# Fitting a nanobody to a DUF3127 domain-containing protein

A phenylalanine on a helix, with charged residues close on either side, marks this site on a DUF3127 domain-containing protein. Nothing here was measured: every structure and every effect on binding is a computed prediction.

Target sequence: MEIKGRISWVGEIQETGKENRVSFEVTELEGTYPNSLVLDIYGNEKVENFFKFNMIEDEVSVEYNSRVFTTADGRKFNNLSSWKITK

Starting nanobody: QVQLQESGGGLVMTGGSLRLSCAVSGRISNNYAMAWFRQAPGKEREFVSGMFLALGSTYSADSVKDRFTISRDKTKNTVYLQMNSLKPEDTAVYYCAAINLSSGLRVGEVSAVSYWGQGTQVTVSS

Modelled complex:
Amino acid sequence: MEIKGRISWVGEIQETGKENRVSFEVTELEGTYPNSLVLDIYGNEKVENFFKFNMIEDEVSVEYNSRVFTTADGRKFNNLSSWKITK
Amino acid sequence: QVQLQESGGGLVMTGGSLRLSCAVSGRISNNYAMAWFRQAPGKEREFVSGMFLALGSTYSADSVKDRFTISRDKTKNTVYLQMNSLKPEDTAVYYCAAINLSSGLRVGEVSAVSYWGQGTQVTVSS
């Protein structure tokens, strides 16, 4: 799956016990109500590369996977993980 | 709240080595990168080398990546820059920098820096 837009927000690095994670938002550039997604990056090298090469307001194409996470009490969340960011 | 104080600059011959120190007072979380920048006379301040505190990994500008090494002593709250094989082109004021990664700015850009040190002069003579 792919979203094209601007990086509109960057979160804090979160430690997950195995590897670091960071979240960022991409907001589409056009439309009356632009679509937006919060996407996760997993892995120390990928997190490092994100901060080396990207910043807020960069126009990007982001390729991502979607997985459903289900909590112990049965709530469901979309987990969107980025695997490629291009300009 | 955070203060950075550089030391260890000076005059050195071409091919020589220096180690710069940056004493950090105050608290810096793992959501920071620590970096060194430099500014030569008549030039803009430029990125030299950096370290992601959460990751422990380092990154350097291409012009110095084989010669300069950033490191940290967490117990002394001090960041170092080991500079080897120095060239006259390395002559500059060197600045310690702390970068809050949640600013959303690209590491290596001057605008991403939240706290600057006062600078230490390095002069490399022929």

Residues are numbered sequentially along each chain, not by an antibody scheme. At the start, target Phe51 lay against the binder's Phe52 in CDR2 and Leu101 and Val107 in CDR3. Each round made replacements in the parent sequence, the best design up to that point.

## The rim and the target helix

Round 1 changed binder Glu109 to Ser, at a CDR3 position that grazed target Met55. The predicted outcome for binding was essentially no change, and the parent sequence stayed. Serine made no lasting contact, suggesting that the glutamate had contributed little.

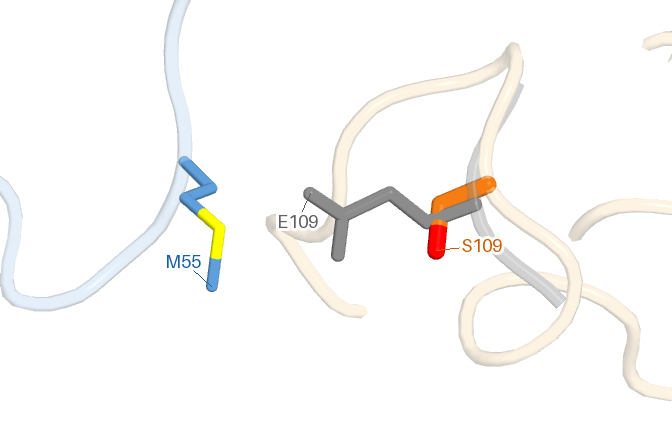
Glu109 to Ser beside target Met55, with the old side chain in gray, the new one in orange and the target in blue. Only one of the repeated predictions is pictured each time, with dashes for its possible hydrogen bonds; some don't hold up in repeat predictions, and the text doesn't count them.

Round 2 changed Leu55 to Met in CDR2, where leucine rested on target Asn20, Asn44 and Glu48. The replacement made for a better predicted binder and was carried forward. Methionine kept those contacts and added target Val47, although binder Asn30 lost its hydrogen bond to target Glu15. The longer, flexible side chain probably followed the helix surface more closely.

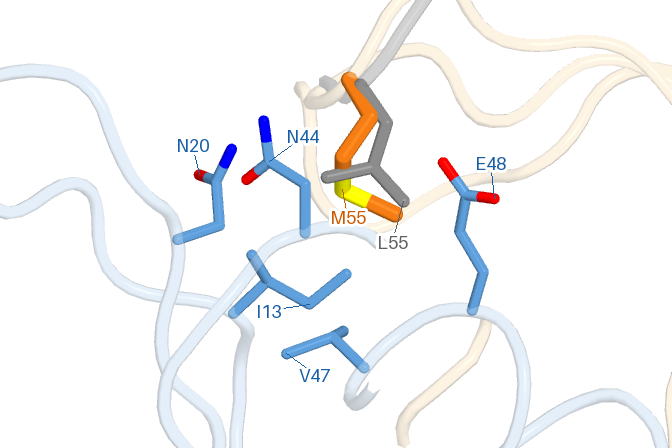
Leu55 to Met among target Ile13, Asn20, Asn44, Val47 and Glu48.

Round 3 combined Asn31 to Gly, Phe52 to His and Gly104 to Tyr. In CDR1, Asn31 had touched target Glu12 and hydrogen-bonded to the Ile13 backbone. Phe52 had lain against target Glu48, Phe51 and Lys52, while Gly104 in CDR3 shared a backbone hydrogen bond with target Ile56. The variant was predicted to engage the target far less strongly than the parent sequence and was dropped. It could not be placed reliably on the target, and this round alone cannot divide the blame.

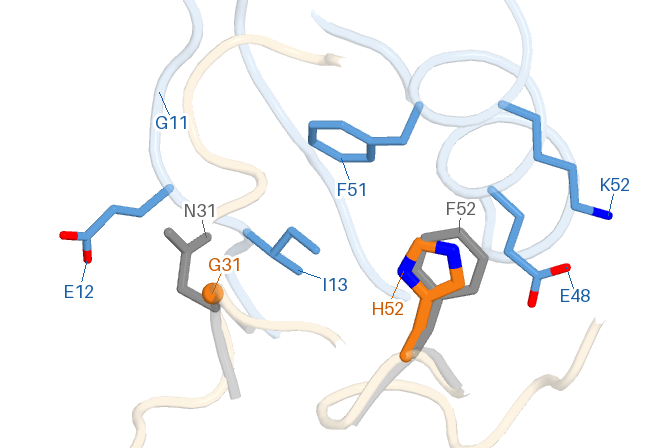
Phe52 to His and Asn31 to Gly, overlaid on the earlier design's pose, with target Gly11, Glu12, Ile13, Glu48, Phe51 and Lys52.

Round 4 changed only Phe52 to Leu, opposite target Glu48, Phe51 and Lys52. The computed outcome was a steep decline, so phenylalanine stayed. No dependable binding pose emerged. Leucine is also hydrophobic, which suggests that the size and flat face of the ring mattered.

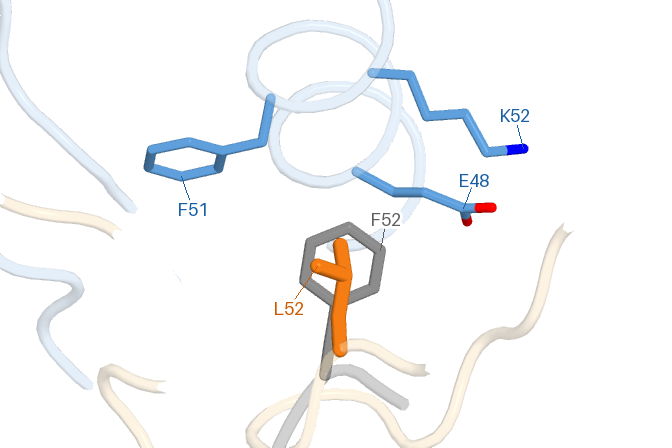
Phe52 to Leu facing target Glu48, Phe51 and Lys52.

Round 5 changed Val107 to Tyr. Valine touched target Phe51 and Lys52 and shared a backbone hydrogen bond with Phe51. The replacement made for a worse binder in the model and was discarded. Tyrosine kept these contacts, but binder Arg106 lost its hydrogen bond to the target Phe53 backbone, perhaps because the bulky ring shifted the loop.

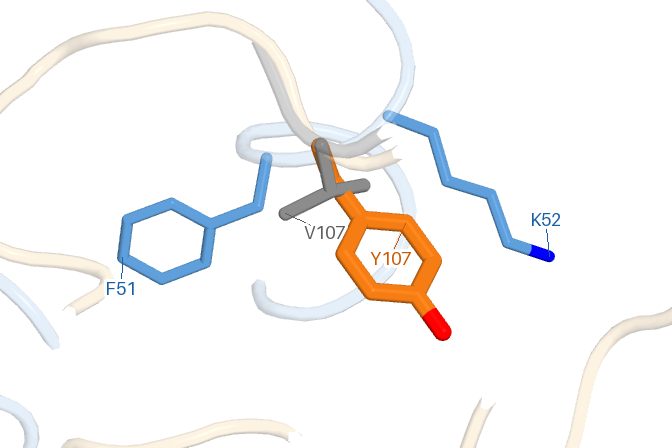
Val107 to Tyr against target Phe51 and Lys52.

Round 6 changed Leu105 to Gly in CDR3, where leucine only brushed target Asn54 and Met55. This variant was predicted to engage the target more strongly and became the parent sequence. The same faint contacts remained, so they do not explain the gain. Glycine may have let the loop turn with less strain.

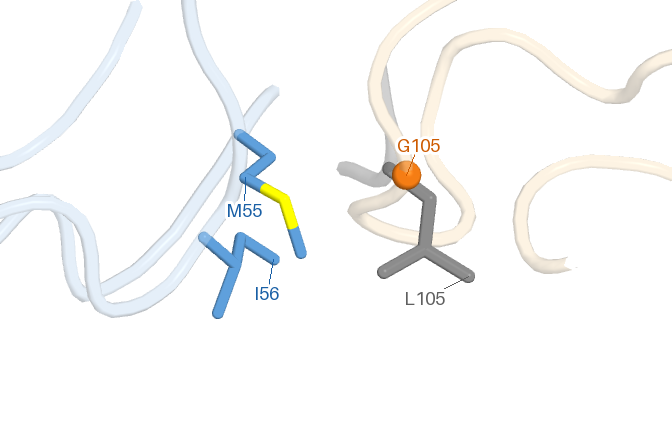
Leu105 to Gly near target Met55 and Ile56.

Round 7 changed Phe52 to Asp, replacing the ring that met target Glu48, Phe51 and Lys52. Predicted binding fell sharply, and the parent sequence stood. The model found no trustworthy pose. Aspartate would remove the aromatic surface and could also repel target Glu48.

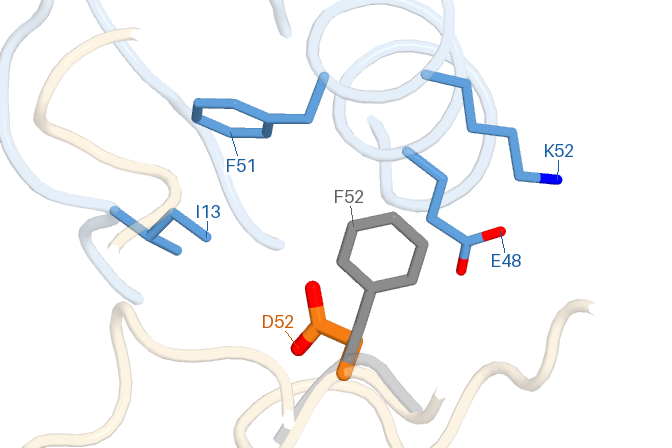
Phe52 to Asp, overlaid on the earlier design's pose, with target Ile13, Glu48, Phe51 and Lys52.

## The periphery and the target's Glu12 loop

Round 8 changed Ala33 to Phe, at a CDR1 position with no stable target contact. This made for a better predicted binder and was kept. Phenylalanine made no stable contact either, so any benefit was presumably indirect, perhaps through support of the binder's own loops.

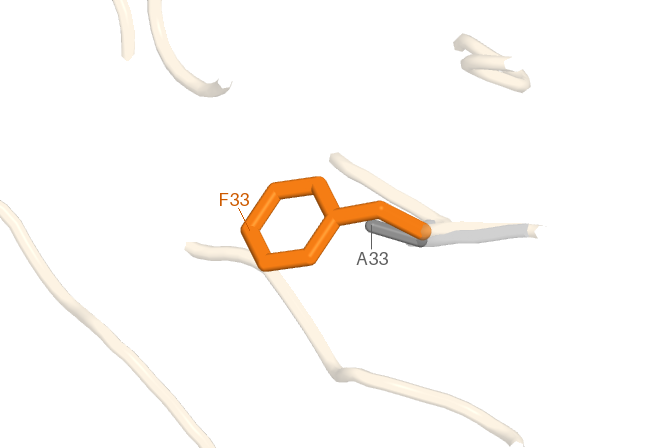
Ala33 to Phe, with no target residue near enough to draw.

Round 9 changed Ser102 to Ala in CDR3, where serine hydrogen-bonded to the backbone of target Gly11. The variant was expected to bind about as strongly as the parent sequence and was not kept. Alanine skimmed target Val10, Gly11 and Glu12. The lost bond was apparently worth little, as is common when water can substitute.

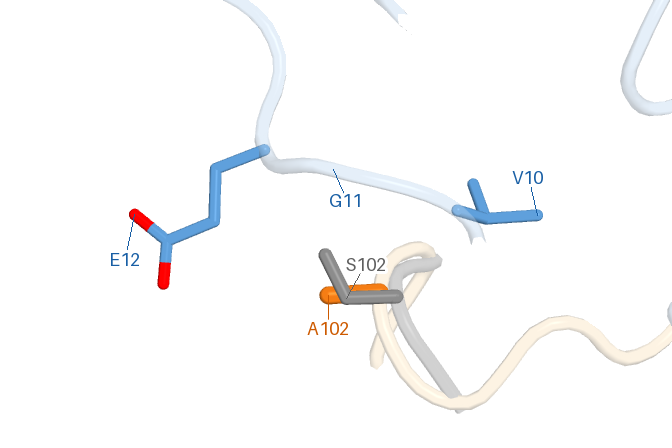
Ser102 to Ala beside target Val10, Gly11 and Glu12.

Round 10 changed Ser103 to Arg, at a CDR3 position that grazed target Ile56. The computed outcome was no real change, and serine stayed. Arginine also only grazed Ile56, while binder Ser102 lost its bond to target Gly11. The added charge seemed to find no partner.

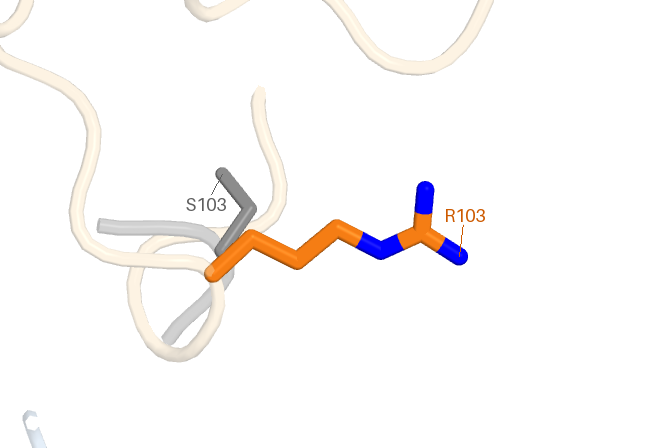
Ser103 to Arg, with no target residue within drawing range.

Round 11 changed Asn100 to Tyr in CDR3, where asparagine had no persistent target contact. The replacement left predicted binding about level and was not adopted. Tyrosine hydrogen-bonded to target Glu12, and binder Ser102 gained a bond to that residue's backbone. The cost of displacing water may have offset both.

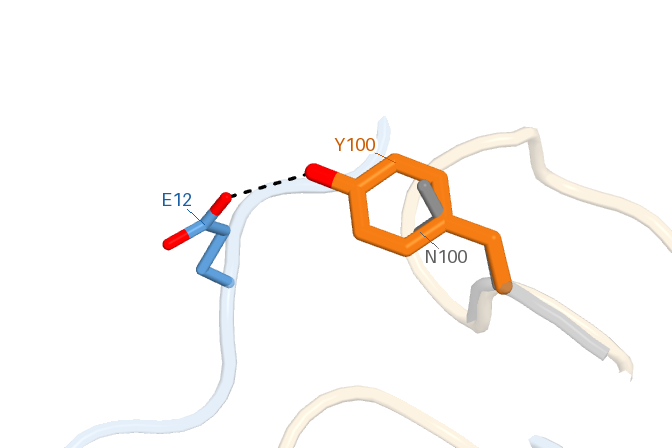
Asn100 to Tyr beside target Glu12.

Round 12 changed Ser114 to Asp, late in CDR3 and without steady contact with the target. The variant bound about as strongly as the parent sequence in the model, so serine remained. Aspartate also stayed clear of the target, probably too distant for its charge to matter.

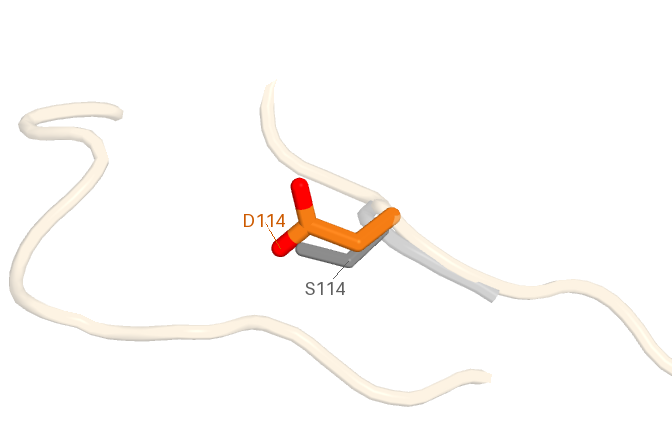
Ser114 to Asp, with no target residue close enough to show.

Round 13 changed Tyr32 to Trp, at a CDR1 position lacking any regular target contact. Predicted binding was much the same, and the parent sequence stayed. The larger ring gained no contact, which likely explains the indifference.

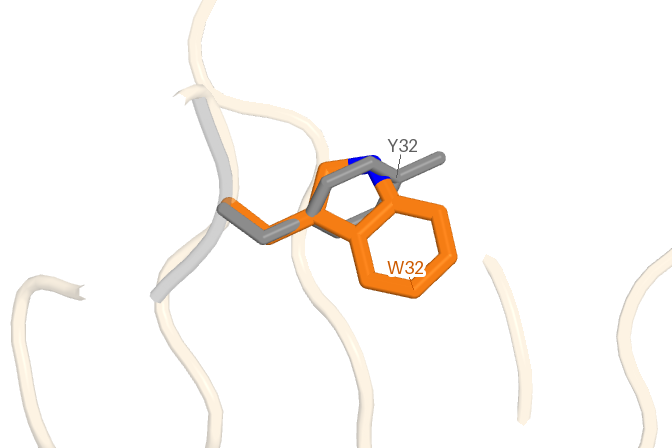
Tyr32 to Trp, with no target residue near enough to appear.

## Across the Glu12 loop and the helix

Round 14 combined Tyr59 to Trp, Asn100 to Tyr and Ser102 to Ala. Tyr59 in CDR2 had leaned on target Lys52, Asn100 had no steady partner, and Ser102 had bonded to the target Gly11 backbone. Together the replacements made for a better predicted binder, and all three were carried forward.

Trp59 still lay on target Lys52. Tyr100 and Ala102 both pressed against target Glu12, with the tyrosine also hydrogen-bonding to it. Tryptophan offers lysine a broader aromatic face, and the other two replacements had been neutral singly. However, Trp59 was never added alone, so the gain belongs to the combination.

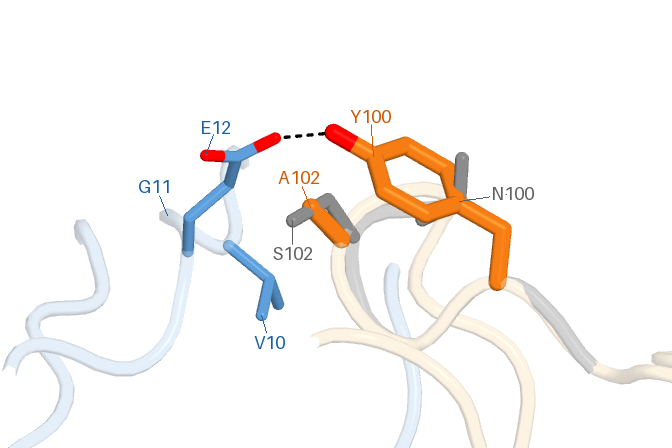
Ser102 to Ala and Asn100 to Tyr with target Val10, Gly11 and Glu12.

Round 15 changed binder Met55 to Phe, Trp59 to Tyr and Ala102 to Ser. The methionine had touched target Ile13, Asn20, Asn44 and Glu48, while Trp59 met target Lys52 and Ala102 met target Glu12. This variant was predicted to engage less strongly than the parent sequence and was set aside. Phe55 added target Val47, Tyr59 kept Lys52, and Ser102 bonded to the target backbone at Gly11 and Glu12. These contacts do not explain the decline, which could reflect the rigid new ring, either reversion or their combination.

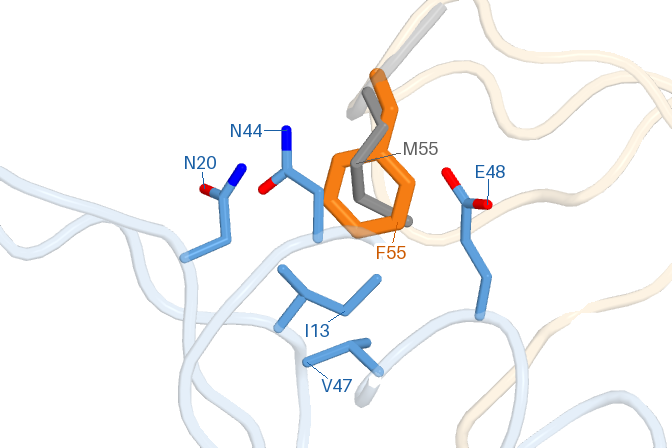
Binder Met55 to Phe among target Ile13, Asn20, Asn44, Val47 and Glu48.

## The target's Ile56 backbone and the helix face

Round 16 changed Gly104 to Asn, where glycine shared a backbone hydrogen bond with target Ile56. The predicted outcome was a decline, and glycine stayed. Asparagine lost that bond and merely brushed target Met55 and Ile56. Binder Arg106 gained contact with target Asn54 but lost its bond to the Phe53 backbone. A side chain here probably hindered the close approach of the two backbones.

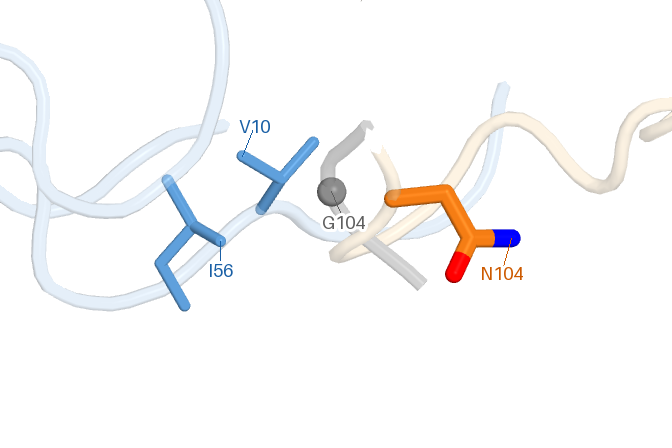
Gly104 to Asn near target Val10 and Ile56.

Round 17 changed Gly104 to Asp, at the same link to target Ile56. This made for a worse predicted binder and was dropped. Again the backbone bond gave way to glancing contact with target Met55 and Ile56. Binder Leu101 reached target Ile13 and Arg106 reached target Asn54, while Ala102 left target Glu12. Since neutral and charged replacements both fell short, crowding or backbone geometry is a likelier cause than charge.

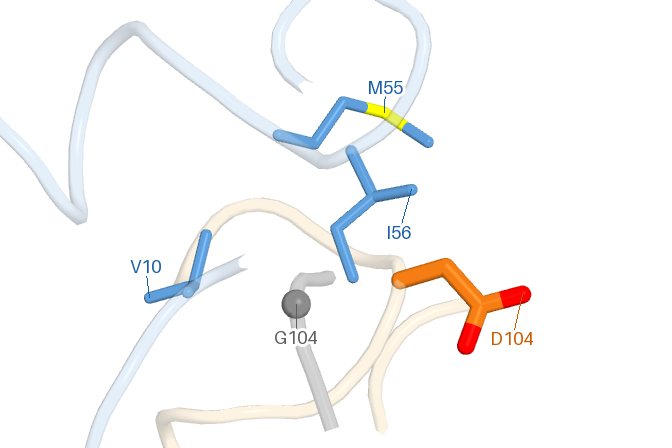
Gly104 to Asp near target Val10, Met55 and Ile56.

Round 18 changed Phe52 to Asn, at the contact with target Glu48, Phe51 and Lys52. The variant was computed to engage far less strongly than the parent sequence and was rejected. Asparagine lost those helix contacts and only grazed target Ile13, while binder Met55 traded target Ile13 for Val47. As with leucine and aspartate, the missing ring is the simplest explanation.

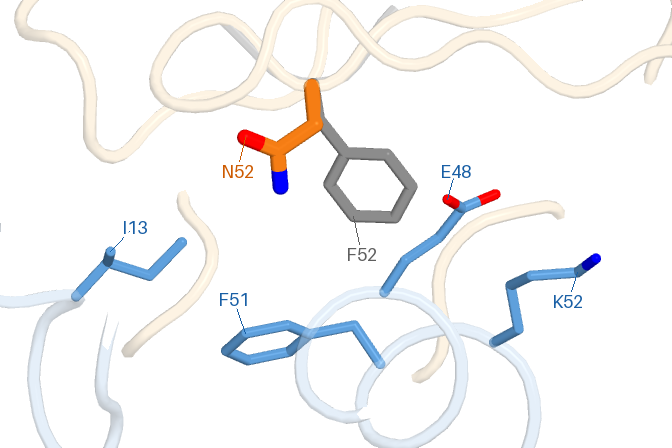
Phe52 to Asn with target Ile13, Glu48, Phe51 and Lys52.

## The whole interface

The best design came from round 14 and was predicted to bind far better than the starting nanobody. It carried Ala33 to Phe, Leu55 to Met, Tyr59 to Trp, Asn100 to Tyr, Ser102 to Ala and Leu105 to Gly.

Final sequence: QVQLQESGGGLVMTGGSLRLSCAVSGRISNNYFMAWFRQAPGKEREFVSGMFLAMGSTWSADSVKDRFTISRDKTKNTVYLQMNSLKPEDTAVYYCAAIYLASGGRVGEVSAVSYWGQGTQVTVSS

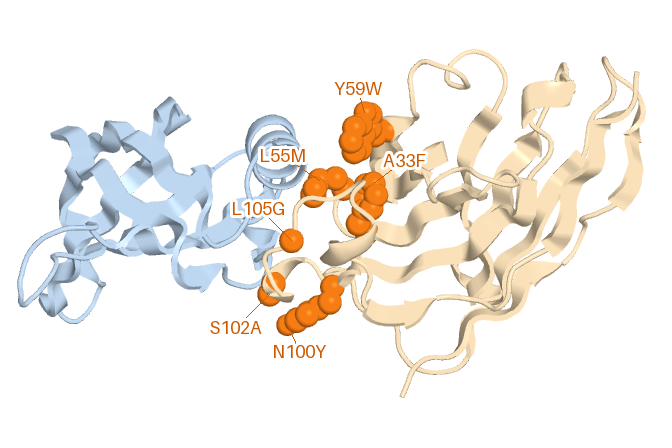
The final complex, with the target in pale blue, the binder in pale orange and side chains that differ from the start as orange spheres.

The predictions favor a binder that surrounds target Phe51 with an aromatic Phe52, a hydrophobic Leu101 and a compact Val107, and lays a flexible methionine from position 55 along the helix. They favor a CDR3 that meets the target backbone through Gly104 and Val107, with glycine at 105. In that arrangement, binder Arg106 formed a salt bridge with target Asp58 despite the like charge of target Lys87 nearby. Binder Asn30, Asn31 and Ser57 hydrogen-bonded to target Glu15, the Ile13 backbone and Glu48, respectively.

The models also favor Phe33, despite its lack of steady contact, and Trp59, Tyr100 and Ala102 as a set. They offer no reward for changing charge at binder positions 103, 109 or 114, and they argue against removing the ring at 52, adding a side chain at 104 or placing a bulky ring at 107.